A binder for this site on an HD domain-containing protein from Streptomyces faces a mixed chemical problem. The target's helices present small and aliphatic side chains, which cost little to strip of water, beside arginine and histidine, which need polar partners when buried. The neighbouring loops add exposed backbone groups.

Target sequence: MDELTVDWAMHVAEAELHAALPRRWVHCMGVARRAAALGQISGENADLLVAAATLHDVGYAPRLATTGFHPLDGARFLRDEHGADERLVRLVANHVGSPLTGRPMEMFSYR

Starting binder, a 63-residue minibinder: MSEEEIKRIQILFKEFETLIRLARAAGLSSKEIEEMVEKQIKELRKITDDEEFMRRVYRYALQ

Computed backbone of the complex, before any changes:
């Protein structure tokens, strides 16, 4: 994952969220800023985390909300429309990972 | 603590919560997550001295 991928993620998130869901977009940008500030702590995962933070809620966008489960909707959009790196797709698909409240994220078959 | 400080802390906590989930899913080690938590606690201490809130952040982050 490189800096061009982060720039791409920012443009995609803006295109899908900024006008339609401005509070969601601000949240994603805030998480992305925190991910970027980790520096050496995130090591090899730095740009991956920033991109995932940027895009994690993209599936809420009205154009993308097909199943109504935004991790899956966003992950499928990134894979199918953008051919995104599979690690990024998996992070977006699994970012809510809540086995306590129901089925694990793997029930959506993308890791 | 003022309403503005409370809102700022709530925003920080939600952002931090999401970042920890992503970091775990990305495979960051327990040590890397602990360092990330310590960095975020430093930021929160600039805003508040509320020890109960800090304990809540610790419990969430290190569970």
């Amino acid at each position: 994952m490189d800096e061009l991928t982060v720039d791409w993620a920012m443009h995609v998130a803006e295109a899908e969220l900024h006008a339609a869901l401005p509070r969601r977009w601000v949240h994603c940008m805030g998480v992305a800023r925190r991910a970027a500030a980790l520096g050496q702590i995130s090591g090899e995962n730095a740009d991956l985390l920033v991109a995932a933070a940027t895009l994690h809620d993209v599936g809420y966008a009205p154009r993308l909300a097909t199943t109504g489960f935004h991790p899956l909707d966003g992950a499928r959009f990134l894979r199918d429309e953008h051919g995104a790196d599979e690690r990024l797709v998996r992070l977006v698909a699994n970012h809510v990972g809540s086995p306590l409240t129901g089925r694990p994220m793997e029930m959506f078959s993308y890791r | 603590m003022s309403e503005e400080e409370i809102k700022r802390i709530q925003i920080l906590f939600k952002e931090f919560e999401t970042l920890i989930r992503l970091a775990r899913a990305a495979g960051l080690s327990s040590k890397e997550i602990e360092e990330m938590v310590e960095k975020q606690i430093k930021e929160l201490r600039k805003i508040t001295d509320d020890e109960e809130f800090m304990r809540r952040v610790y419990r969430y982050a290190l569970q």

Every structure and binding outcome described here is a computational prediction, not a measurement. Initially, the binder's first helix lies along target Val31, Arg34 and Ala52, and its second meets target Leu38 and Ile41. Each candidate carries replacements in the binder and is compared with the parent sequence, the best design so far.

Carrying p.Leu19Phe, the binder is predicted to attach less firmly. The ring meets target Arg34, Ala35 and Leu38, as leucine does, but the second helix loses a hydrogen bond to the backbone of target Ala37. In this pose, the extra bulk may disturb neighbouring contacts.

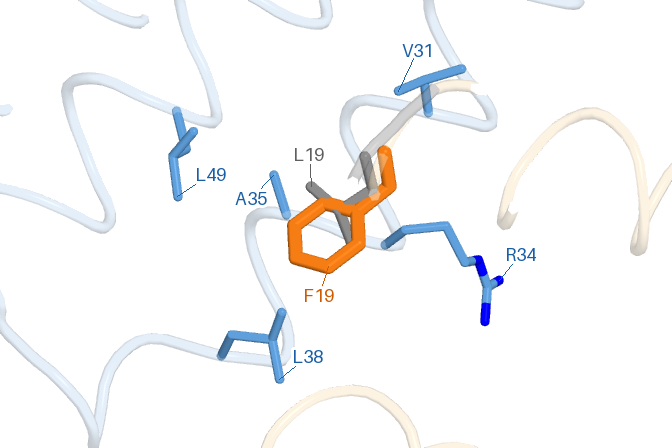
The p.Leu19Phe replacement near target Arg34, Ala35 and Leu38, with the old side chain gray, the new one orange and target residues blue. Only one of the repeated predictions is pictured each time, with dashes for its possible hydrogen bonds; the text counts only contacts that most of the models share.

The p.Glu35Lys variant brings neither gain nor loss in modelled binding. Both side chains rest against target Ile41, probably through their methylene groups, which would explain the indifference to charge.

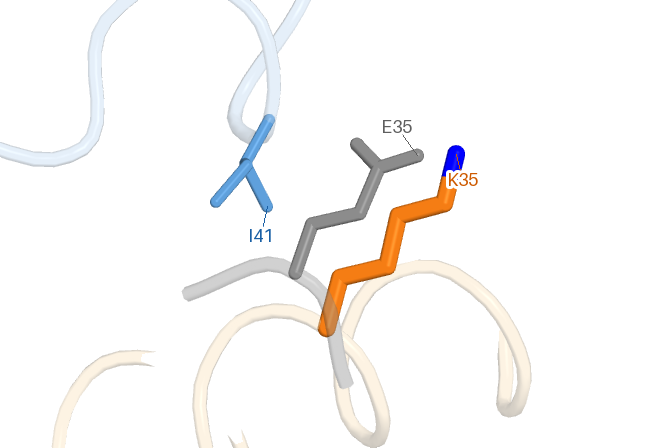
The p.Glu35Lys replacement beside target Ile41.

For p.Leu22Tyr, predicted affinity falls steeply. Leucine sits against target Ala52, Ala53 and His95, whereas the variant cannot be placed reliably. This space is probably too confined for a phenol ring.

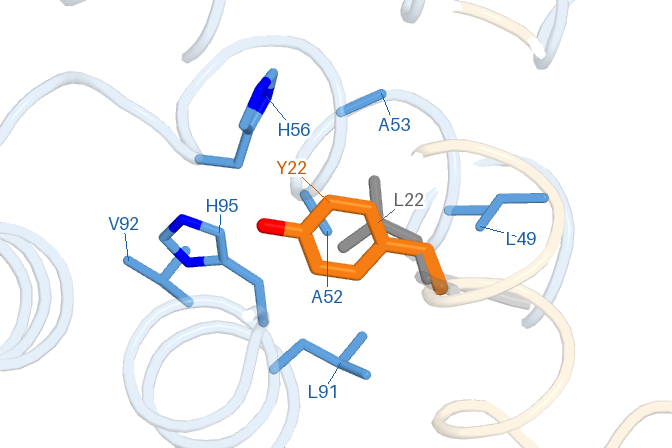
The p.Leu22Tyr replacement among target Ala52, Ala53, His56 and His95.

What p.Arg21Leu does to computed binding is essentially nothing. Arginine only grazes target His95 and Val96, and leucine's closer contact with that histidine brings no evident benefit. The starting sequence remains the parent.

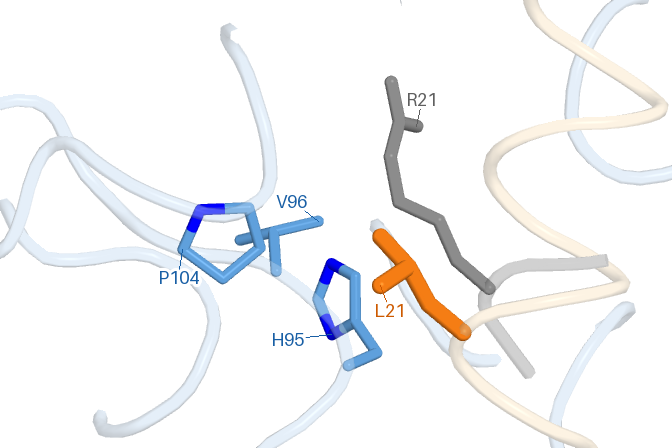
The p.Arg21Leu replacement near target His95 and Val96.

With p.Ile9Val, p.Ala25Gly and p.Glu32Gln together, the binder is expected to hold more firmly, and this candidate becomes the parent sequence. Binder Gln32 lies against target Ile41 and hydrogen-bonds to its backbone, where glutamate hardly reached; an amide can donate such a bond, unlike a carboxylate. Binder position 9 stays clear of the target, and position 25 still skims target Leu91. The pose also shifts, and no single replacement can be credited.

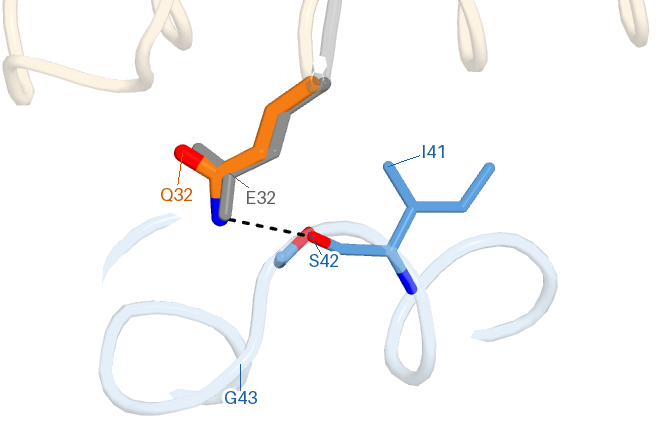
The p.Glu32Gln replacement near target Ile41, with the old binder laid onto the new pose.

On this parent, the p.Leu19Phe variant offers no predicted gain or loss and is set aside. The binder shifts, and the ring keeps target Ala35 while trading Arg34 for Leu38 and Leu49. The cost of phenylalanine here seems to depend on the surrounding pose.

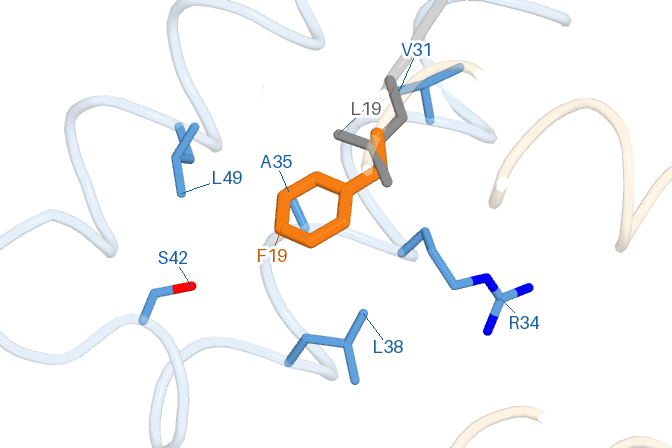
The p.Leu19Phe replacement among target Ala35, Leu38 and Leu49.

For the combination of p.Leu12Phe, p.Leu19Phe and p.Leu62Ile, computed affinity stays level, and the parent stands. Binder Phe12 settles against target Arg34, which leucine only brushed, Phe19 repeats its previous contacts, and position 62 remains outside the interface. Binder Glu43 loses its salt bridge to target Arg34, perhaps offsetting the added packing.

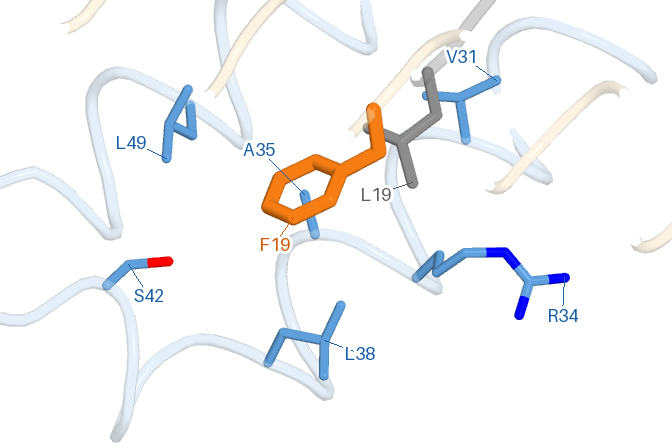
The p.Leu19Phe replacement in the combined candidate, near target Ala35, Leu38 and Leu49.

The effect of p.Leu28Trp is to improve predicted binding, and it is carried forward. From the loop after the first helix, leucine touches target Ser42, Asn45 and Leu49. Tryptophan gives up the asparagine and reaches target Leu38 and Ile41, so its broad indole plausibly covers more nonpolar surface. The pose shifts too, bringing the binder's N-terminal region against target Met105 and Phe108.

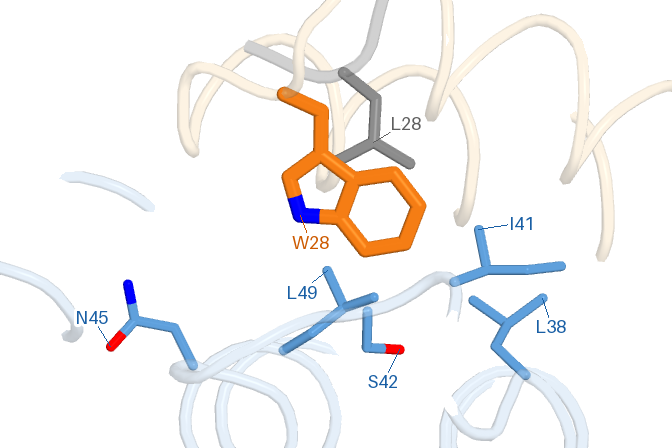
The p.Leu28Trp replacement among target Leu38, Ile41, Ser42, Asn45 and Leu49.

Carrying p.Leu12Ile, the binder is expected to attach with equal firmness, so the parent is unchanged. Either isomer makes only glancing contact with target Arg34, although binder Glu43 regains its salt bridge there.

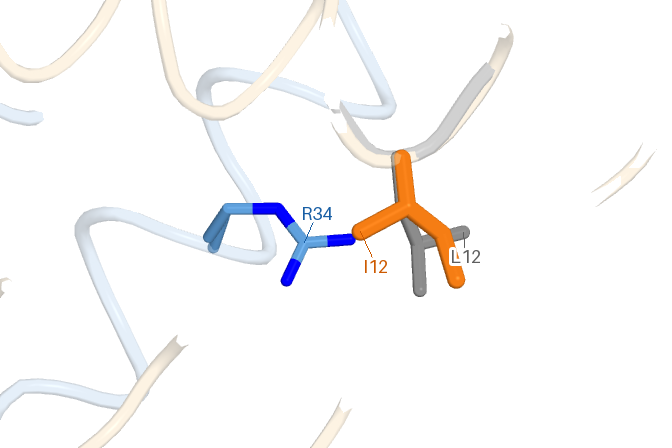
The p.Leu12Ile replacement near target Arg34.

The variant combining p.Phe13Leu, p.Leu22Arg and p.Phe53Gln is dropped, with far weaker predicted binding and no dependable pose. In the parent, both phenylalanines contact target Pro104 and Met105, and binder Leu22 meets target Ala52 and Ala53. Burying a long, charged arginine against those alanines is a likely cause, consistent with the tyrosine result, but the replacements are not separated.

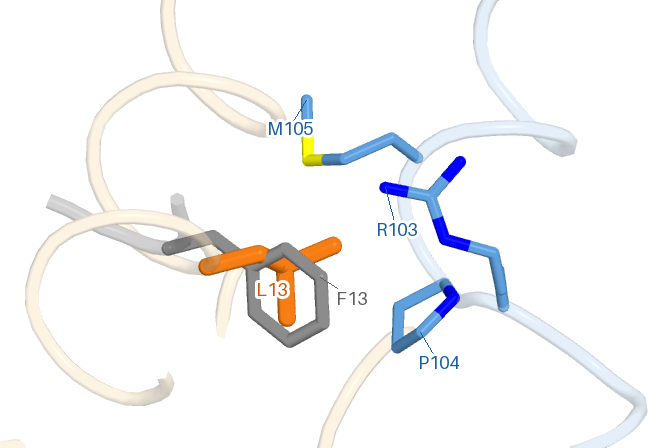
The p.Phe13Leu replacement near target Pro104 and Met105, with the variant laid onto the earlier pose.

For p.Glu15Gln, p.Glu35Thr and p.Asp50Gly together, modelled affinity is sharply down. Binder position 15 still lies on target Gly30 and Val31, but its salt bridge to target Arg34 becomes a hydrogen bond from a neutral amide. Binder Thr35 retains target Ile41, Gly50 loses faint contacts with target Met107 and Arg111, and the N-terminal contacts disappear. The lost charge pair is a reasonable suspect, though glycine could also loosen the binder's loop.

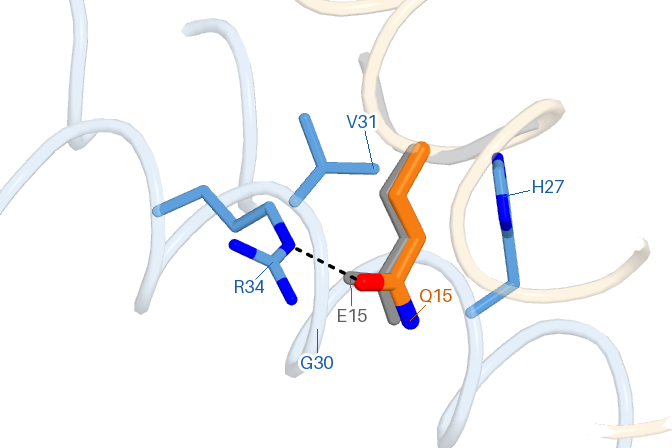
The p.Glu15Gln replacement beside target Gly30, Val31 and Arg34.

What p.Phe53Leu does to predicted binding is improve it, making this the parent sequence. In the third helix, phenylalanine contacts target Pro104, Met105, Met107 and Phe108, whereas leucine keeps only the first methionine. Meanwhile, binder Phe13, Phe16 and Glu17 gain contacts with target Leu100, Arg34 and Pro99, respectively. The smaller side chain may let this target loop settle against the first helix.

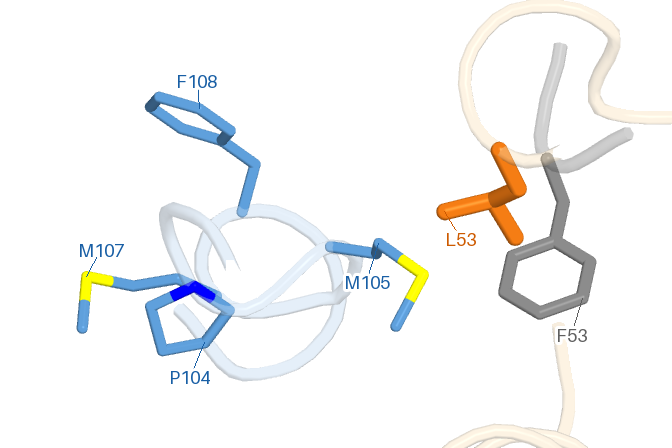
The p.Phe53Leu replacement near target Pro104, Met105, Met107 and Phe108.

With p.Glu35Gln, the binder should, by prediction, hold just as firmly, and glutamate is retained. Contact with target Ile41 persists, again suggesting that charge matters little at this position.

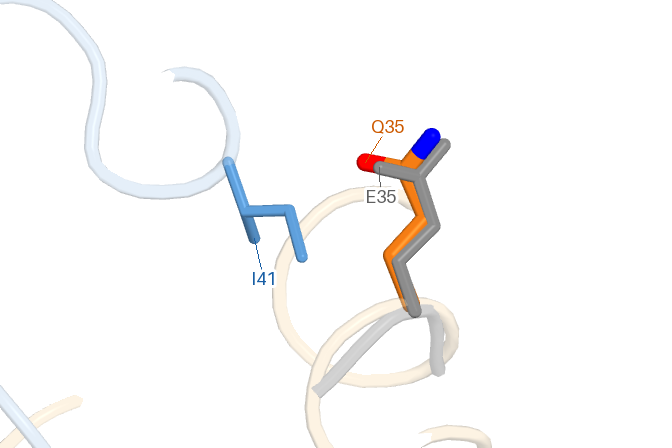
The p.Glu35Gln replacement beside target Ile41.

The p.Trp28Leu reversion is discarded, as it binds worse in the model. Leucine recovers target Asn45 but releases Leu38 and Ile41, and the shifted binder loses contacts with target Pro99 and Leu100. This supports the value of the larger side chain in a second background.

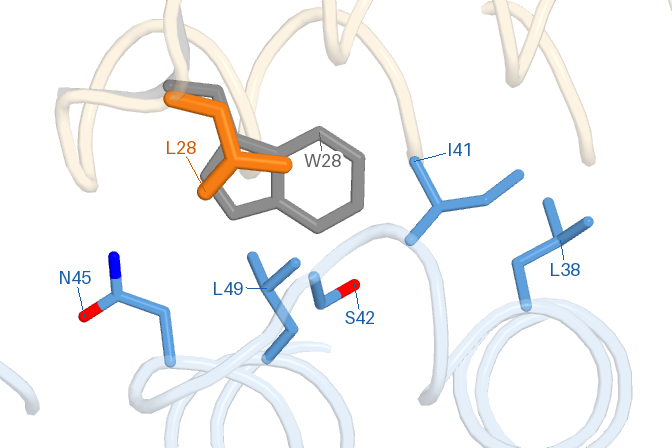
The p.Trp28Leu replacement among target Leu38, Ile41, Ser42, Asn45 and Leu49.

For p.Gln10Lys, predicted affinity is flat, and the parent is kept. Neither residue engages the target consistently. The pose shifts and sheds contacts with target Pro99 and Leu100, so losing these is not always costly.

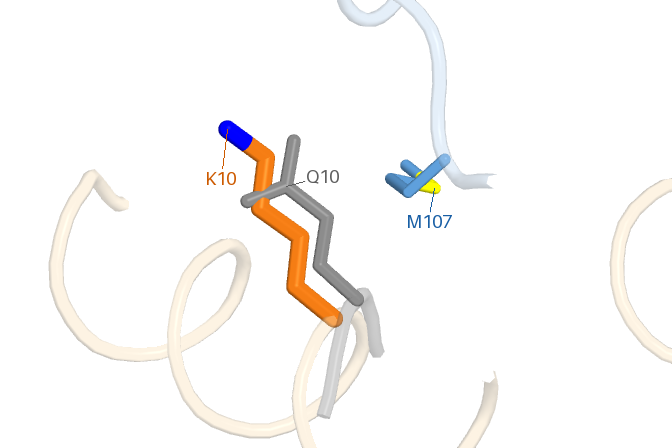
The p.Gln10Lys replacement near target Met107.

The effect of p.Glu15Asp is to reduce computed binding greatly, and it is rejected. Aspartate keeps the salt bridge to target Arg34 and adds a hydrogen bond to His27, but leaves Gly30, while binder Lys14 approaches the like-charged target Arg24. Charge alone is apparently insufficient: glutamate's extra methylene may provide the necessary reach, and aspartate also suits a helix less well.

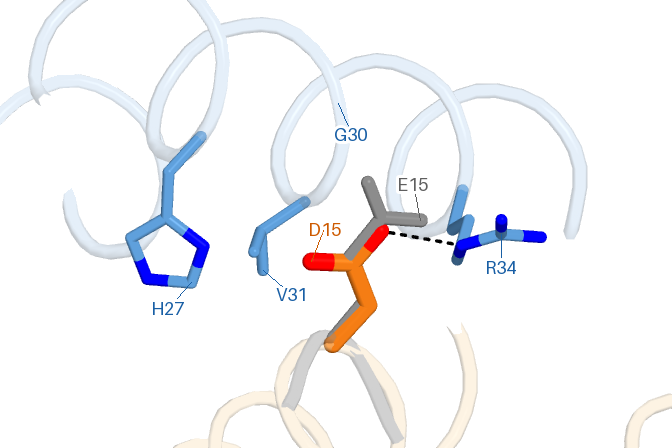
The p.Glu15Asp replacement among target His27, Gly30, Val31 and Arg34.

Carrying p.Glu3Asp, p.Glu43Ala and p.Val57Thr, the binder is predicted to attach less firmly. Alanine removes the salt bridge from binder position 43 to target Arg34, threonine gives up a marginal contact with target Leu100, and position 3 stays out of contact. Binder Phe13 and Glu17 also lose their contacts with target Pro99 or Leu100. The missing charge pair may contribute, but its share is unresolved.

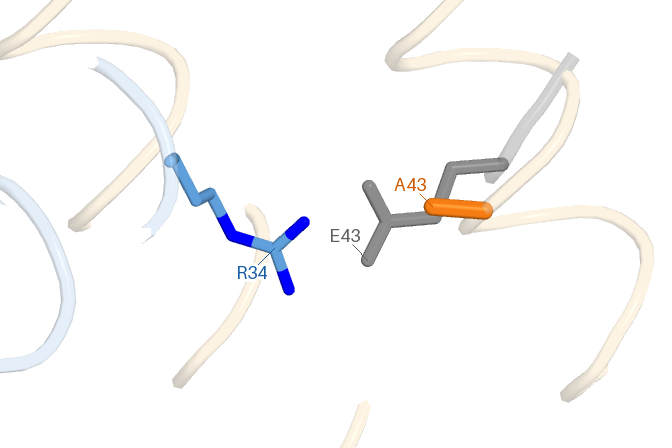
The p.Glu43Ala replacement near target Arg34.

The best design overall therefore carries p.Ile9Val, p.Ala25Gly, p.Leu28Trp, p.Glu32Gln and p.Phe53Leu. It is predicted to bind far better than the starting binder, with a confidently modelled interface.

Final sequence: MSEEEIKRVQILFKEFETLIRLARGAGWSSKQIEEMVEKQIKELRKITDDEELMRRVYRYALQ

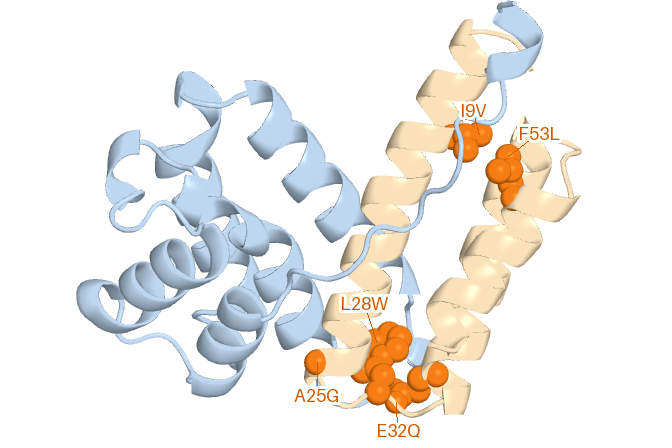
The final complex, with the target pale blue, the binder pale orange and side chains that differ from the start as orange spheres.

The predictions favor a binder with compact aliphatic side chains at the centre of the site: Leu22 against target Ala52, Ala53 and Leu91, and Leu19 against target Val31, Arg34, Ala35 and Leu49. They favor tryptophan at binder position 28, spanning target Leu38, Ile41 and Leu49, and leucine over phenylalanine at position 53, beside target Met105. Target Arg34 is best served by glutamate at binder position 15 and, less certainly, at 43. In the final model, binder Gln32 hydrogen-bonds to the backbone of target Ile41, and binder Glu17, Arg21 and Tyr60 do likewise along the target loop from His95 to Leu100, although their individual worth is unproven. Binder positions 10, 12 and 35 tolerate the single replacements tried. The predictions argue against tyrosine, and probably arginine, at binder position 22, against shortening or perhaps neutralising binder Glu15, and against adding aromatic bulk merely to gain contacts.